The target is a secretion system C-terminal sorting domain-containing protein from Chryseobacterium, possibly a single domain of it.

Target sequence: MAIDDLTWTCYSTLGVNESTKSVQLPIYPNPIKNSEYLYLNKKVNEILIYNSEGRLIKKSNLKSNSILINDLLKGMYFLKTENTTQKFIVN

Starting nanobody, numbered sequentially like the target: QVQLVESGGALVQPGGSLRLSCAASGFTLSDSIARWYRQAPGKEREWVAGMFVKDGITSYEDSVKGRFTISRDDARNTVYLQMNSLKPEDTAVYYCNVGDDGEYWGQGTQVTVSS

Predicted complex (target, then binder):
Amino acid sequence: MAIDDLTWTCYSTLGVNESTKSVQLPIYPNPIKNSEYLYLNKKVNEILIYNSEGRLIKKSNLKSNSILINDLLKGMYFLKTENTTQKFIVN
Amino acid sequence: QVQLVESGGALVQPGGSLRLSCAASGFTLSDSIARWYRQAPGKEREWVAGMFVKDGITSYEDSVKGRFTISRDDARNTVYLQMNSLKPEDTAVYYCNVGDDGEYWGQGTQVTVSS
Repeated sequence: MAIDDLTWTCYSTLGVNESTKSVQLPIYPNPIKNSEYLYLNKKVNEILIYNSEGRLIKKSNLKSNSILINDLLKGMYFLKTENTTQKFIVN
Repeated sequence: QVQLVESGGALVQPGGSLRLSCAASGFTLSDSIARWYRQAPGKEREWVAGMFVKDGITSYEDSVKGRFTISRDDARNTVYLQMNSLKPEDTAVYYCNVGDDGEYWGQGTQVTVSS
């Protein structure tokens, strides 16, 4: 039995487990400006960027821990990798 | 063969509530992106809400924020749109759209908000 439960760590147990997955460290910078790189905390094989409606607007298949943000309207976006999805703001 | 069946559309008075359902078969929603769109007569179809189903991350068009909530039931392979505080301008056919590239559409369900 994982110890974290009995110490009122109910948050880590379920659901999402997400939870048993790796801790999701934030991508940065957030907010980001155009002509800047958005960094992940590890290299990934594919980065997908979606607009606020969930439409794919940018894709990178290079193994990398970063992606250039350019020519995006100000607003909210999502960065998706194989294992994670995170929100970021372009301002 | 993917099928999406929307249901729950009805005639309702202003201020009322409805819950729309989008039940998928032939396609597992849990690793996909689900979206609701709506189209009023004579207007272009517009995005209403979206969800990255695996992570539960949601987004909403500004005019429905605070009134509409997208949710899911993985056991039923279904996505919902809870619509509260309905207004006449919410009158439209509501469409479910799923898939990473938005490739699957339902046939729509009519919502009419009128006194």

All structures and binding outcomes described here were predicted by a model, not measured.

Round 1 made Arg35→Phe + Phe52→Ile + Asp100→Glu in the starting nanobody, the first reference. Arg35 in CDR1 had hydrogen-bonded to the backbone of target Gly54, Phe52 in CDR2 had rested against target Tyr50, Phe78, Lys80 and Thr85, and Asp100 in CDR3 had formed a salt bridge with target Lys80. Predicted affinity fell, and the variant had no reliable placement. With three contacts altered together, no single cause could be assigned.

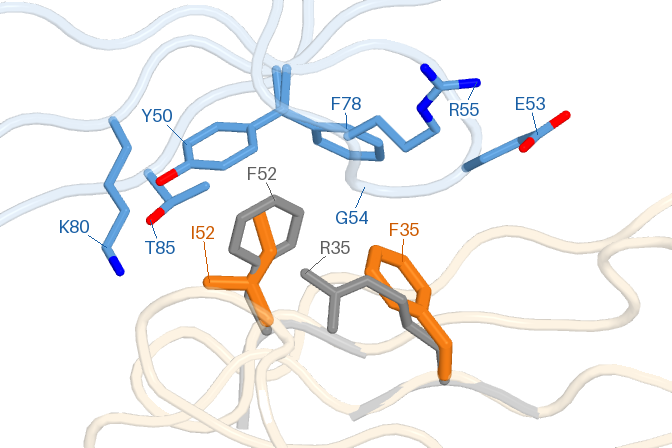
Phe52→Ile and Arg35→Phe overlaid on the reference pose near target Tyr50, Gly54 and Phe78, with old side chains gray, new ones orange and target residues blue. In every panel, a dashed line is a polar contact in that particular model; the description keeps to bonds found in a majority of the models.

Round 2 tried Lys54→Asp + Asp100→Tyr. Lys54 in CDR2 had only grazed target Glu82, while Asp100 had paired with target Lys80. The result was a predicted loss, with no dependable pose. Tyrosine could not supply the salt bridge, and the new aspartate may have been repelled by target Glu82.

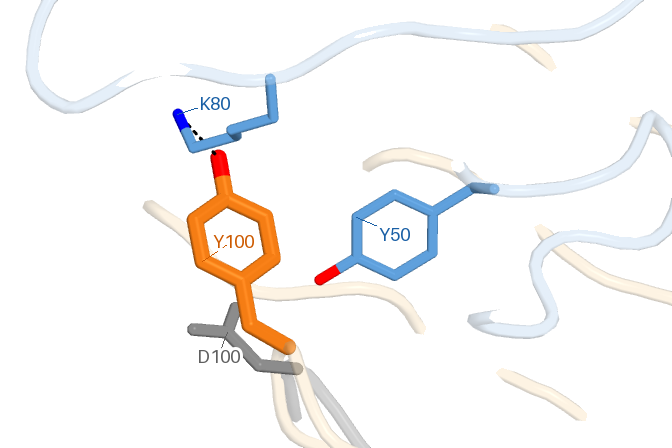
Asp100→Tyr beside target Tyr50 and Lys80.

In round 3, Phe52→Val + Asp55→Tyr + Ile57→Arg altered CDR2. Phe52 and Ile57 had both leaned on target Phe78 and Thr85, and Asp55 had hydrogen-bonded to that threonine. The variant was predicted to bind more weakly. Its position was uncertain, but shrinking one hydrophobic side chain and replacing another with a charged one plausibly left the patch poorly covered.

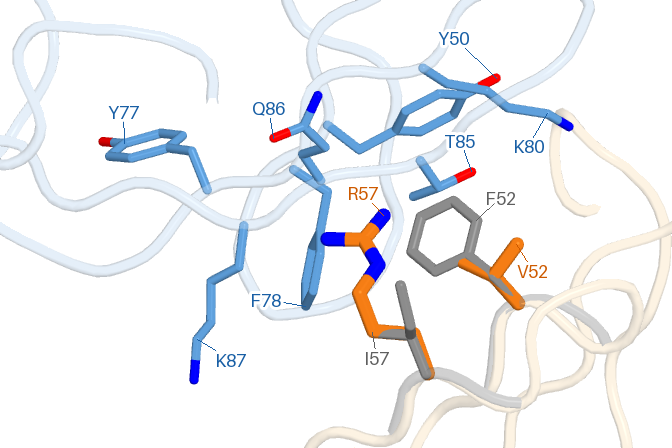
Phe52→Val and Ile57→Arg overlaid on the reference pose near target Tyr50, Phe78 and Thr85.

Round 4 combined Ile33→Leu + Asp101→Val. Ile33 in CDR1 had sat against target Tyr50, and Asp101 in CDR3 had brushed target Leu56. The pair was expected to reduce affinity, and no trustworthy complex emerged. Leucine branches farther from the backbone than isoleucine and may have fitted the tyrosine less well, although the valine could also have contributed.

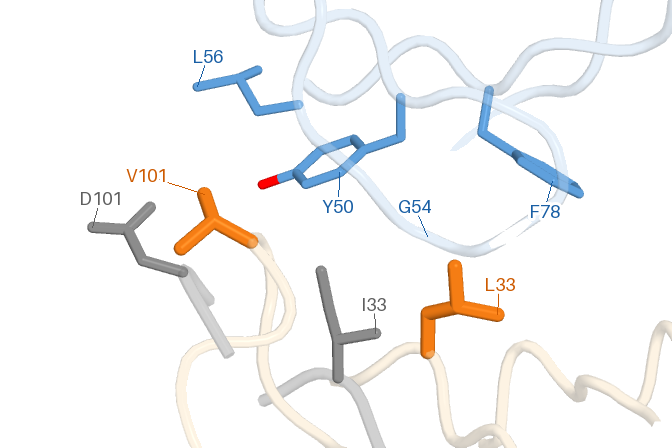
Ile33→Leu and Asp101→Val with target Tyr50 and Leu56.

Round 5 tested Phe52→Lys alone, replacing the ring that touched target Tyr50, Phe78, Lys80 and Thr85. Predicted affinity dropped, and the model could not settle on a pose. This isolated position 52 as important. Lysine probably gave up the aromatic packing while bringing a positive charge close to target Lys80.

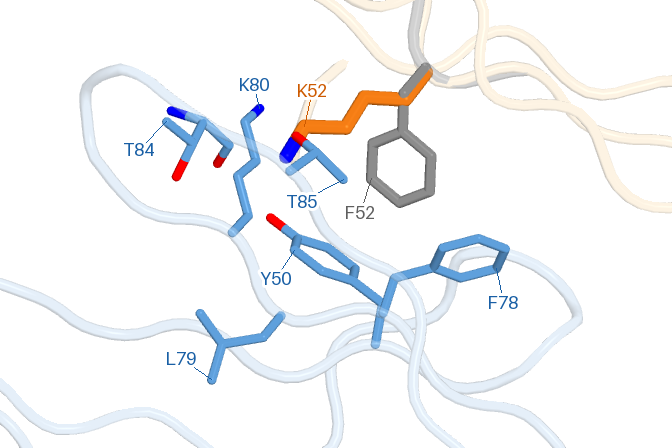
Phe52→Lys overlaid on the reference pose among target Tyr50, Phe78, Lys80 and Thr85.

Round 6 introduced Ile33→Leu + Lys54→Glu + Ile57→Val. The old residues had, respectively, contacted target Tyr50, skimmed target Glu82, and lain against target Phe78 and Thr85. A predicted loss followed, without a credible placement. Leucine at 33 and an acid at 54 had each appeared in an earlier loss, making both suspects.

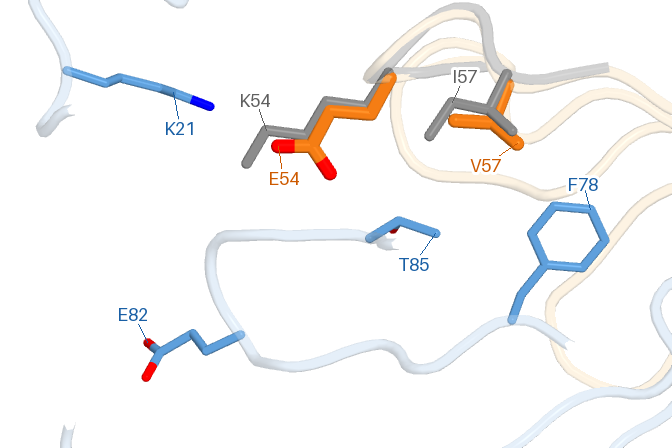
Ile57→Val and Lys54→Glu overlaid on the reference pose near target Phe78, Glu82 and Thr85.

Round 7 made Asp31→Glu + Arg35→Val in CDR1. Asp31 had lain at the fringe of target Lys80, and Arg35 had bonded to the backbone of target Gly54. Weaker binding was predicted, and the pose was unresolved. Valine's inability to make that hydrogen bond seemed the likelier cause.

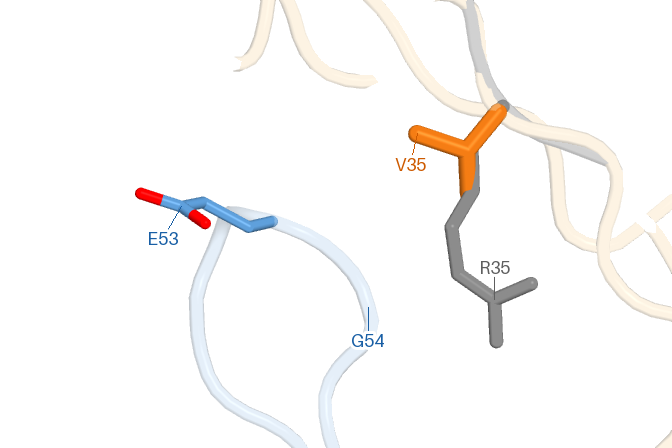
Arg35→Val overlaid on the reference pose beside target Glu53 and Gly54.

Round 8 paired Ser32→Asn + Ser59→Asn. Ser32 in CDR1 had made no lasting target contact, while Ser59 in CDR2 had hydrogen-bonded to the backbone of target Ser52. Predicted affinity rose, and this variant became the reference. Asn59 kept the bond and also reached target Met76 and Phe78, whereas Asn32 stayed uninvolved. Elsewhere, the nanobody's Asp100 gained packing and a hydrogen bond with target Tyr50, plus a backbone-to-backbone bond with target Leu56. Asparagine's extra reach at 59 was a plausible explanation, though it was not tested alone.

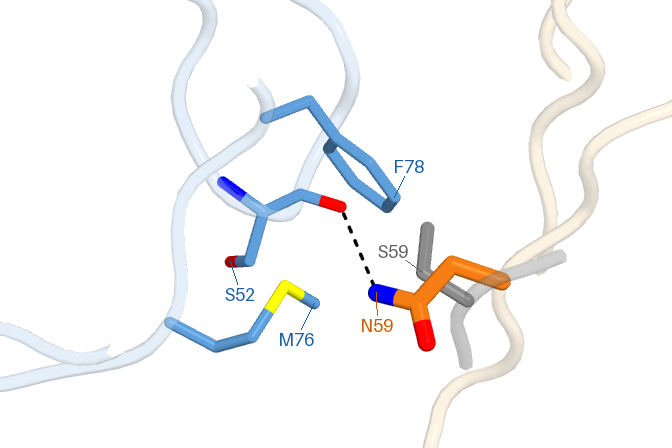
Ser59→Asn with target Ser52, Met76 and Phe78.

Round 9 took Ile57→Val by itself, trimming a side chain that lay against target Phe78 and Thr85. The variant was predicted to bind more tightly and became the reference. Val57 retained both contacts, while the nanobody's Asp100 lost its packing with target Leu56, so the contacts did not explain the gain. The result did suggest that the other substitutions had caused the loss in round 6.

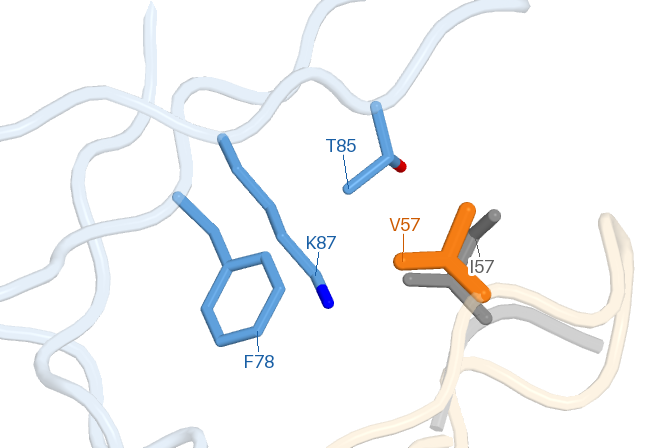
Ile57→Val with target Phe78, Thr85 and Lys87.

Round 10 applied Asn97→Ile + Asp101→Lys to CDR3. Asn97 had lightly touched target Arg55, and the backbone of Asp101 had hydrogen-bonded to it. Predicted affinity fell sharply. Neither new residue held a target contact, and the nanobody's Arg35 lost its bonds to the backbone of target Glu53 and Gly54, although framework Trp47 gained one to that of Glu53. A lysine near target Arg55 may have unsettled this edge through charge repulsion.

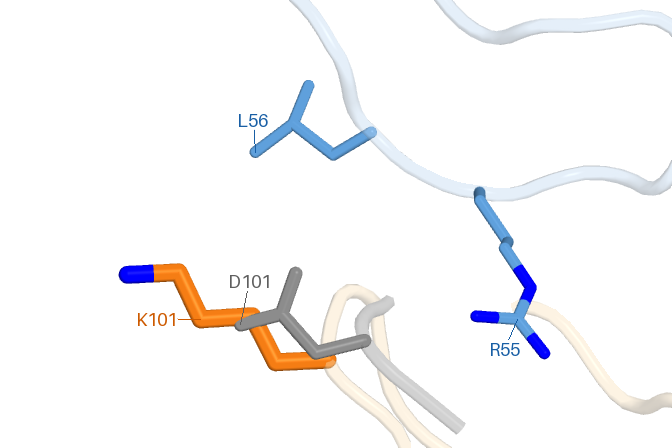
Asp101→Lys near target Arg55 and Leu56.

Round 11 brought together Ile33→Val + Ala34→Val + Asp55→Ser. Ile33 had touched target Tyr50, Ala34 had had no regular partner, and Asp55 had bonded to both the side chain and backbone of target Thr85. The set was expected to enhance affinity and was carried forward. Val33 contacted target Gly54 as well as Tyr50, Val34 made no steady contact, and Ser55 kept the side-chain bond. The nanobody's Trp47 and Lys54 gained bonds to the backbone of target Glu53 and Glu82, respectively, and its Asp100 again met target Leu56, while its Arg35 lost a bond to the target Glu53 backbone. Smaller side chains at 33 and 55 may have allowed closer seating, but the three effects could not be separated.

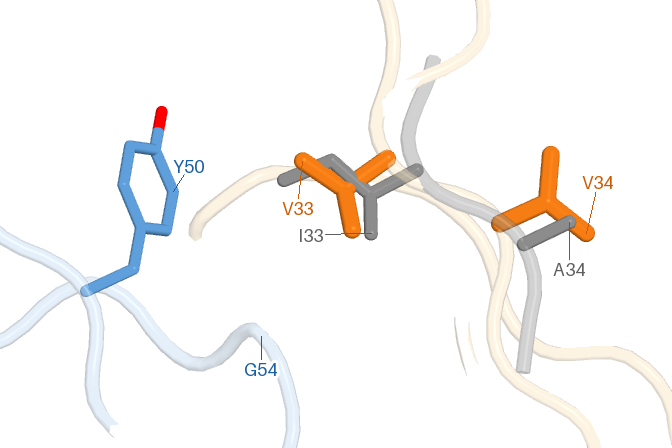
Ile33→Val and Ala34→Val with target Tyr50 and Gly54.

Round 12 examined Val57→His + Asn59→Met. Both old residues had touched target Phe78, with Val57 also against target Thr85 and Asn59 bonded to the backbone of target Ser52. The predicted loss was large. His57 kept the packing and added a bond to the target Thr85 backbone, but Met59 retained only the Phe78 contact. The nanobody's Ser55 lost its bond to target Thr85, and its Asp100 its packing with target Tyr50. The missing polar anchor at 59, or histidine's bulk, probably outweighed the new bond.

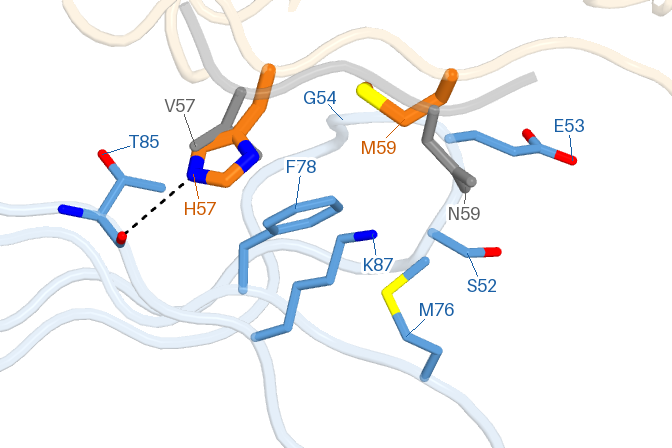
Asn59→Met and Val57→His with target Ser52, Phe78 and Thr85.

Round 13 made Arg35→Tyr + Phe52→Ile. Arg35 had lain along target Glu53 and bonded to the backbone of target Gly54, while Phe52 had covered the patch around target Tyr50 and Phe78. The variant was predicted to bind far more weakly and could not be placed reliably. As in round 1, an aromatic residue at 35 with an aliphatic one at 52 apparently failed to reproduce the original contacts.

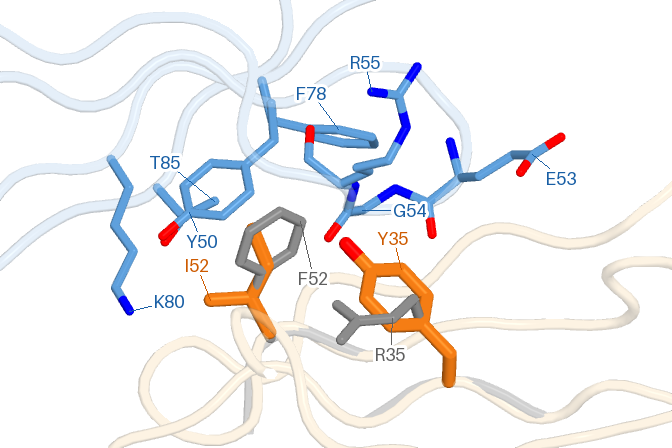
Phe52→Ile and Arg35→Tyr overlaid on the reference pose near target Tyr50, Glu53, Gly54 and Phe78.

Round 14 tried Phe52→Leu + Asn59→Thr. Both old residues had contacted target Phe78, and Asn59 had also bonded to the target Ser52 backbone. Predicted affinity fell steeply, leaving no convincing pose. Leucine preserved hydrophobicity without the flat ring, and branched threonine may have been badly shaped for the backbone bond.

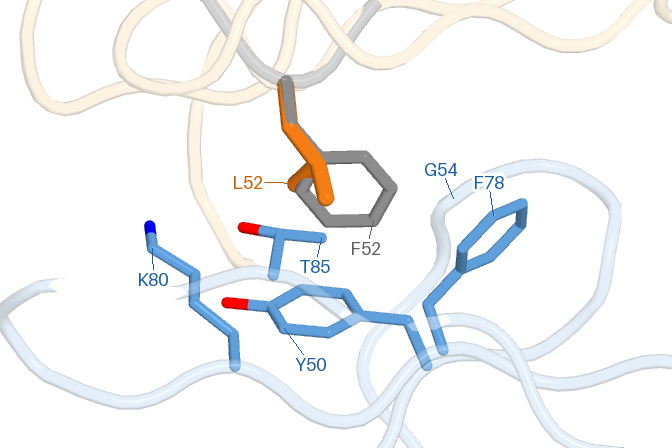
Phe52→Leu overlaid on the reference pose among target Tyr50, Phe78, Lys80 and Thr85.

In round 15 the substitutions were Arg35→His + Asp100→Glu. Arg35 had engaged target Glu53 and Gly54, and Asp100 had made both packing contacts and hydrogen bonds with target Tyr50 and Leu56. They were expected to reduce affinity greatly, and the binding mode was undetermined. Histidine lacked arginine's reach, and glutamate's extra carbon may have misplaced the carboxylate despite preserving its charge.

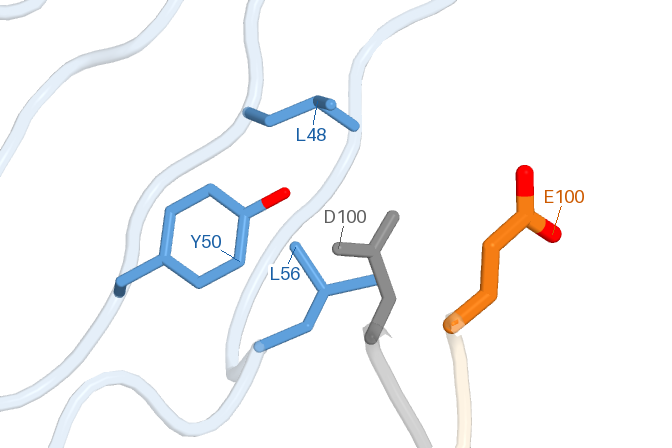
Asp100→Glu overlaid on the reference pose near target Leu48, Tyr50 and Leu56.

Round 16 joined Val33→Arg + Arg35→Lys. Val33 had nestled against target Tyr50 and Gly54, and Arg35 had bonded to that glycine's backbone. A large predicted loss resulted, with no stable placement. Arginine was probably too bulky for position 33, and lysine may have been a poor stand-in for the guanidinium group at 35.

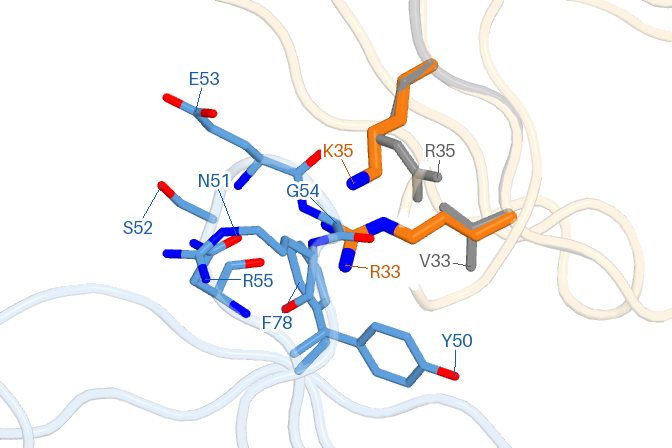
Arg35→Lys and Val33→Arg overlaid on the reference pose near target Tyr50, Glu53 and Gly54.

Round 17 made Val33→Leu + Asn59→Gly, replacing residues that touched target Tyr50 and Gly54, and target Ser52 and Phe78, respectively. Much weaker binding was predicted. The nanobody adopted a different pose, with Leu33 against target Asn41 and Gly59 just reaching target Tyr28. Removing the side chain at 59 and enlarging the one at 33 likely made the original site less favorable.

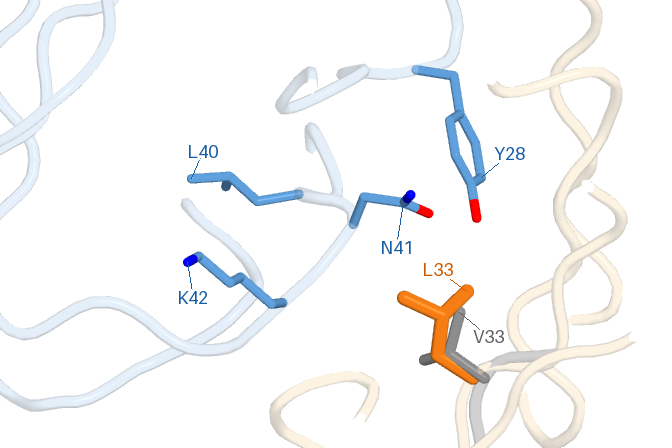
Val33→Leu near target Tyr28 and Asn41, with the reference nanobody overlaid on the new pose.

Round 18 tested Phe52→Glu + Ser55→Val. Phe52 had covered target Tyr50, Phe78, Lys80 and Thr85, and Ser55 had hydrogen-bonded to that threonine. Predicted affinity dropped markedly, and no pose could be trusted. Any attraction between glutamate and target Lys80 presumably could not make up for the ring, and valine had no hydroxyl to offer.

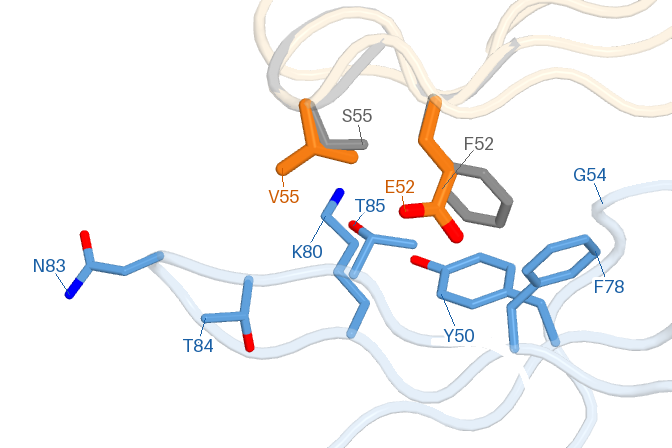
Phe52→Glu and Ser55→Val overlaid on the reference pose near target Phe78, Lys80 and Thr85.

Round 19 made Asp101→Gln + Gly102→Glu at two CDR3 positions that had no persistent target contact in the reference. This gave a predicted gain and was kept. Neither new residue engaged the target steadily, but the nanobody's Glu103 formed a salt bridge with target Arg55 and its Arg35 gained packing with target Gly54, while its Asp100 lost the backbone bond to target Leu56. The benefit was probably indirect, through a reshaped loop.

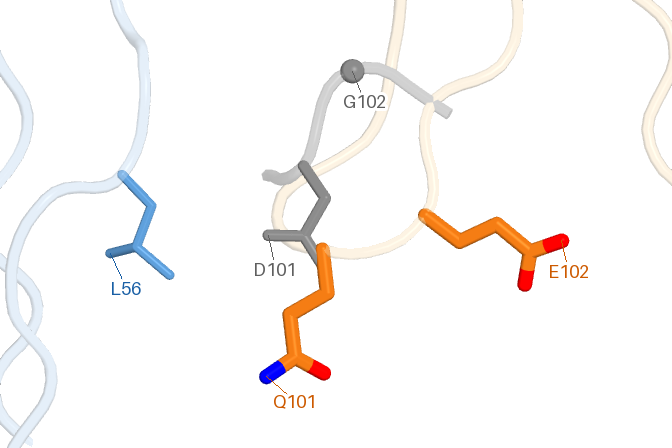
Asp101→Gln and Gly102→Glu near target Leu56.

The round 19 design was the best overall, with a confidently modelled interface and predicted binding far tighter than at the start. It carried Ser32→Asn + Ile33→Val + Ala34→Val + Asp55→Ser + Ile57→Val + Ser59→Asn + Asp101→Gln + Gly102→Glu.

Final sequence: QVQLVESGGALVQPGGSLRLSCAASGFTLSDNVVRWYRQAPGKEREWVAGMFVKSGVTNYEDSVKGRFTISRDDARNTVYLQMNSLKPEDTAVYYCNVGDQEEYWGQGTQVTVSS

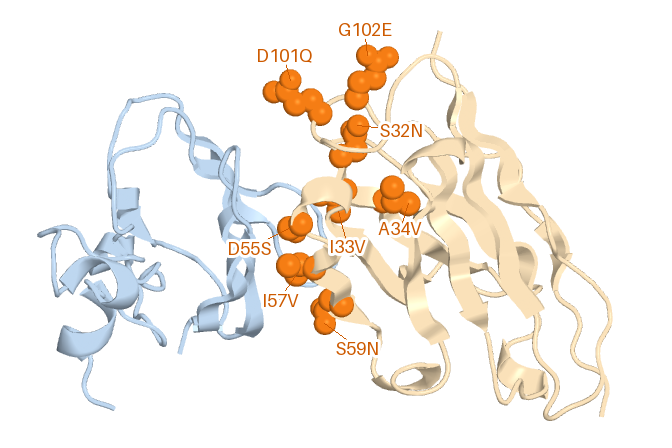
The final complex, with the target pale blue, the nanobody pale orange and side chains that differ from the start as orange spheres.

Against this target, the predictions favored covering the strand residues Tyr50, Phe78, Lys80 and Thr85 with an aromatic ring, the nanobody's Phe52, flanked by compact valines at 33 and 57. Small polar side chains suited the rim, with the nanobody's Ser55 bonding to target Thr85 and its Asp100 to target Tyr50. The target's Ser52–Gly54 loop called for hydrogen bonds to its backbone, supplied by the nanobody's Asn59, Trp47 and Arg35. Target Arg55, though close to the like charge of the nanobody's Arg35, found partners in its Tyr37 and Glu103, and the backbone of target Glu82 was met by its Lys54.

The predictions disfavored replacing the nanobody's Phe52, Arg35 or Asp100, placing leucine or arginine at 33, an acid at 54 or lysine at 101, and giving up the hydrogen bonds at 55 and 59. Of these, only Phe52→Lys was tested alone, so the rest remain inferences from combined substitutions.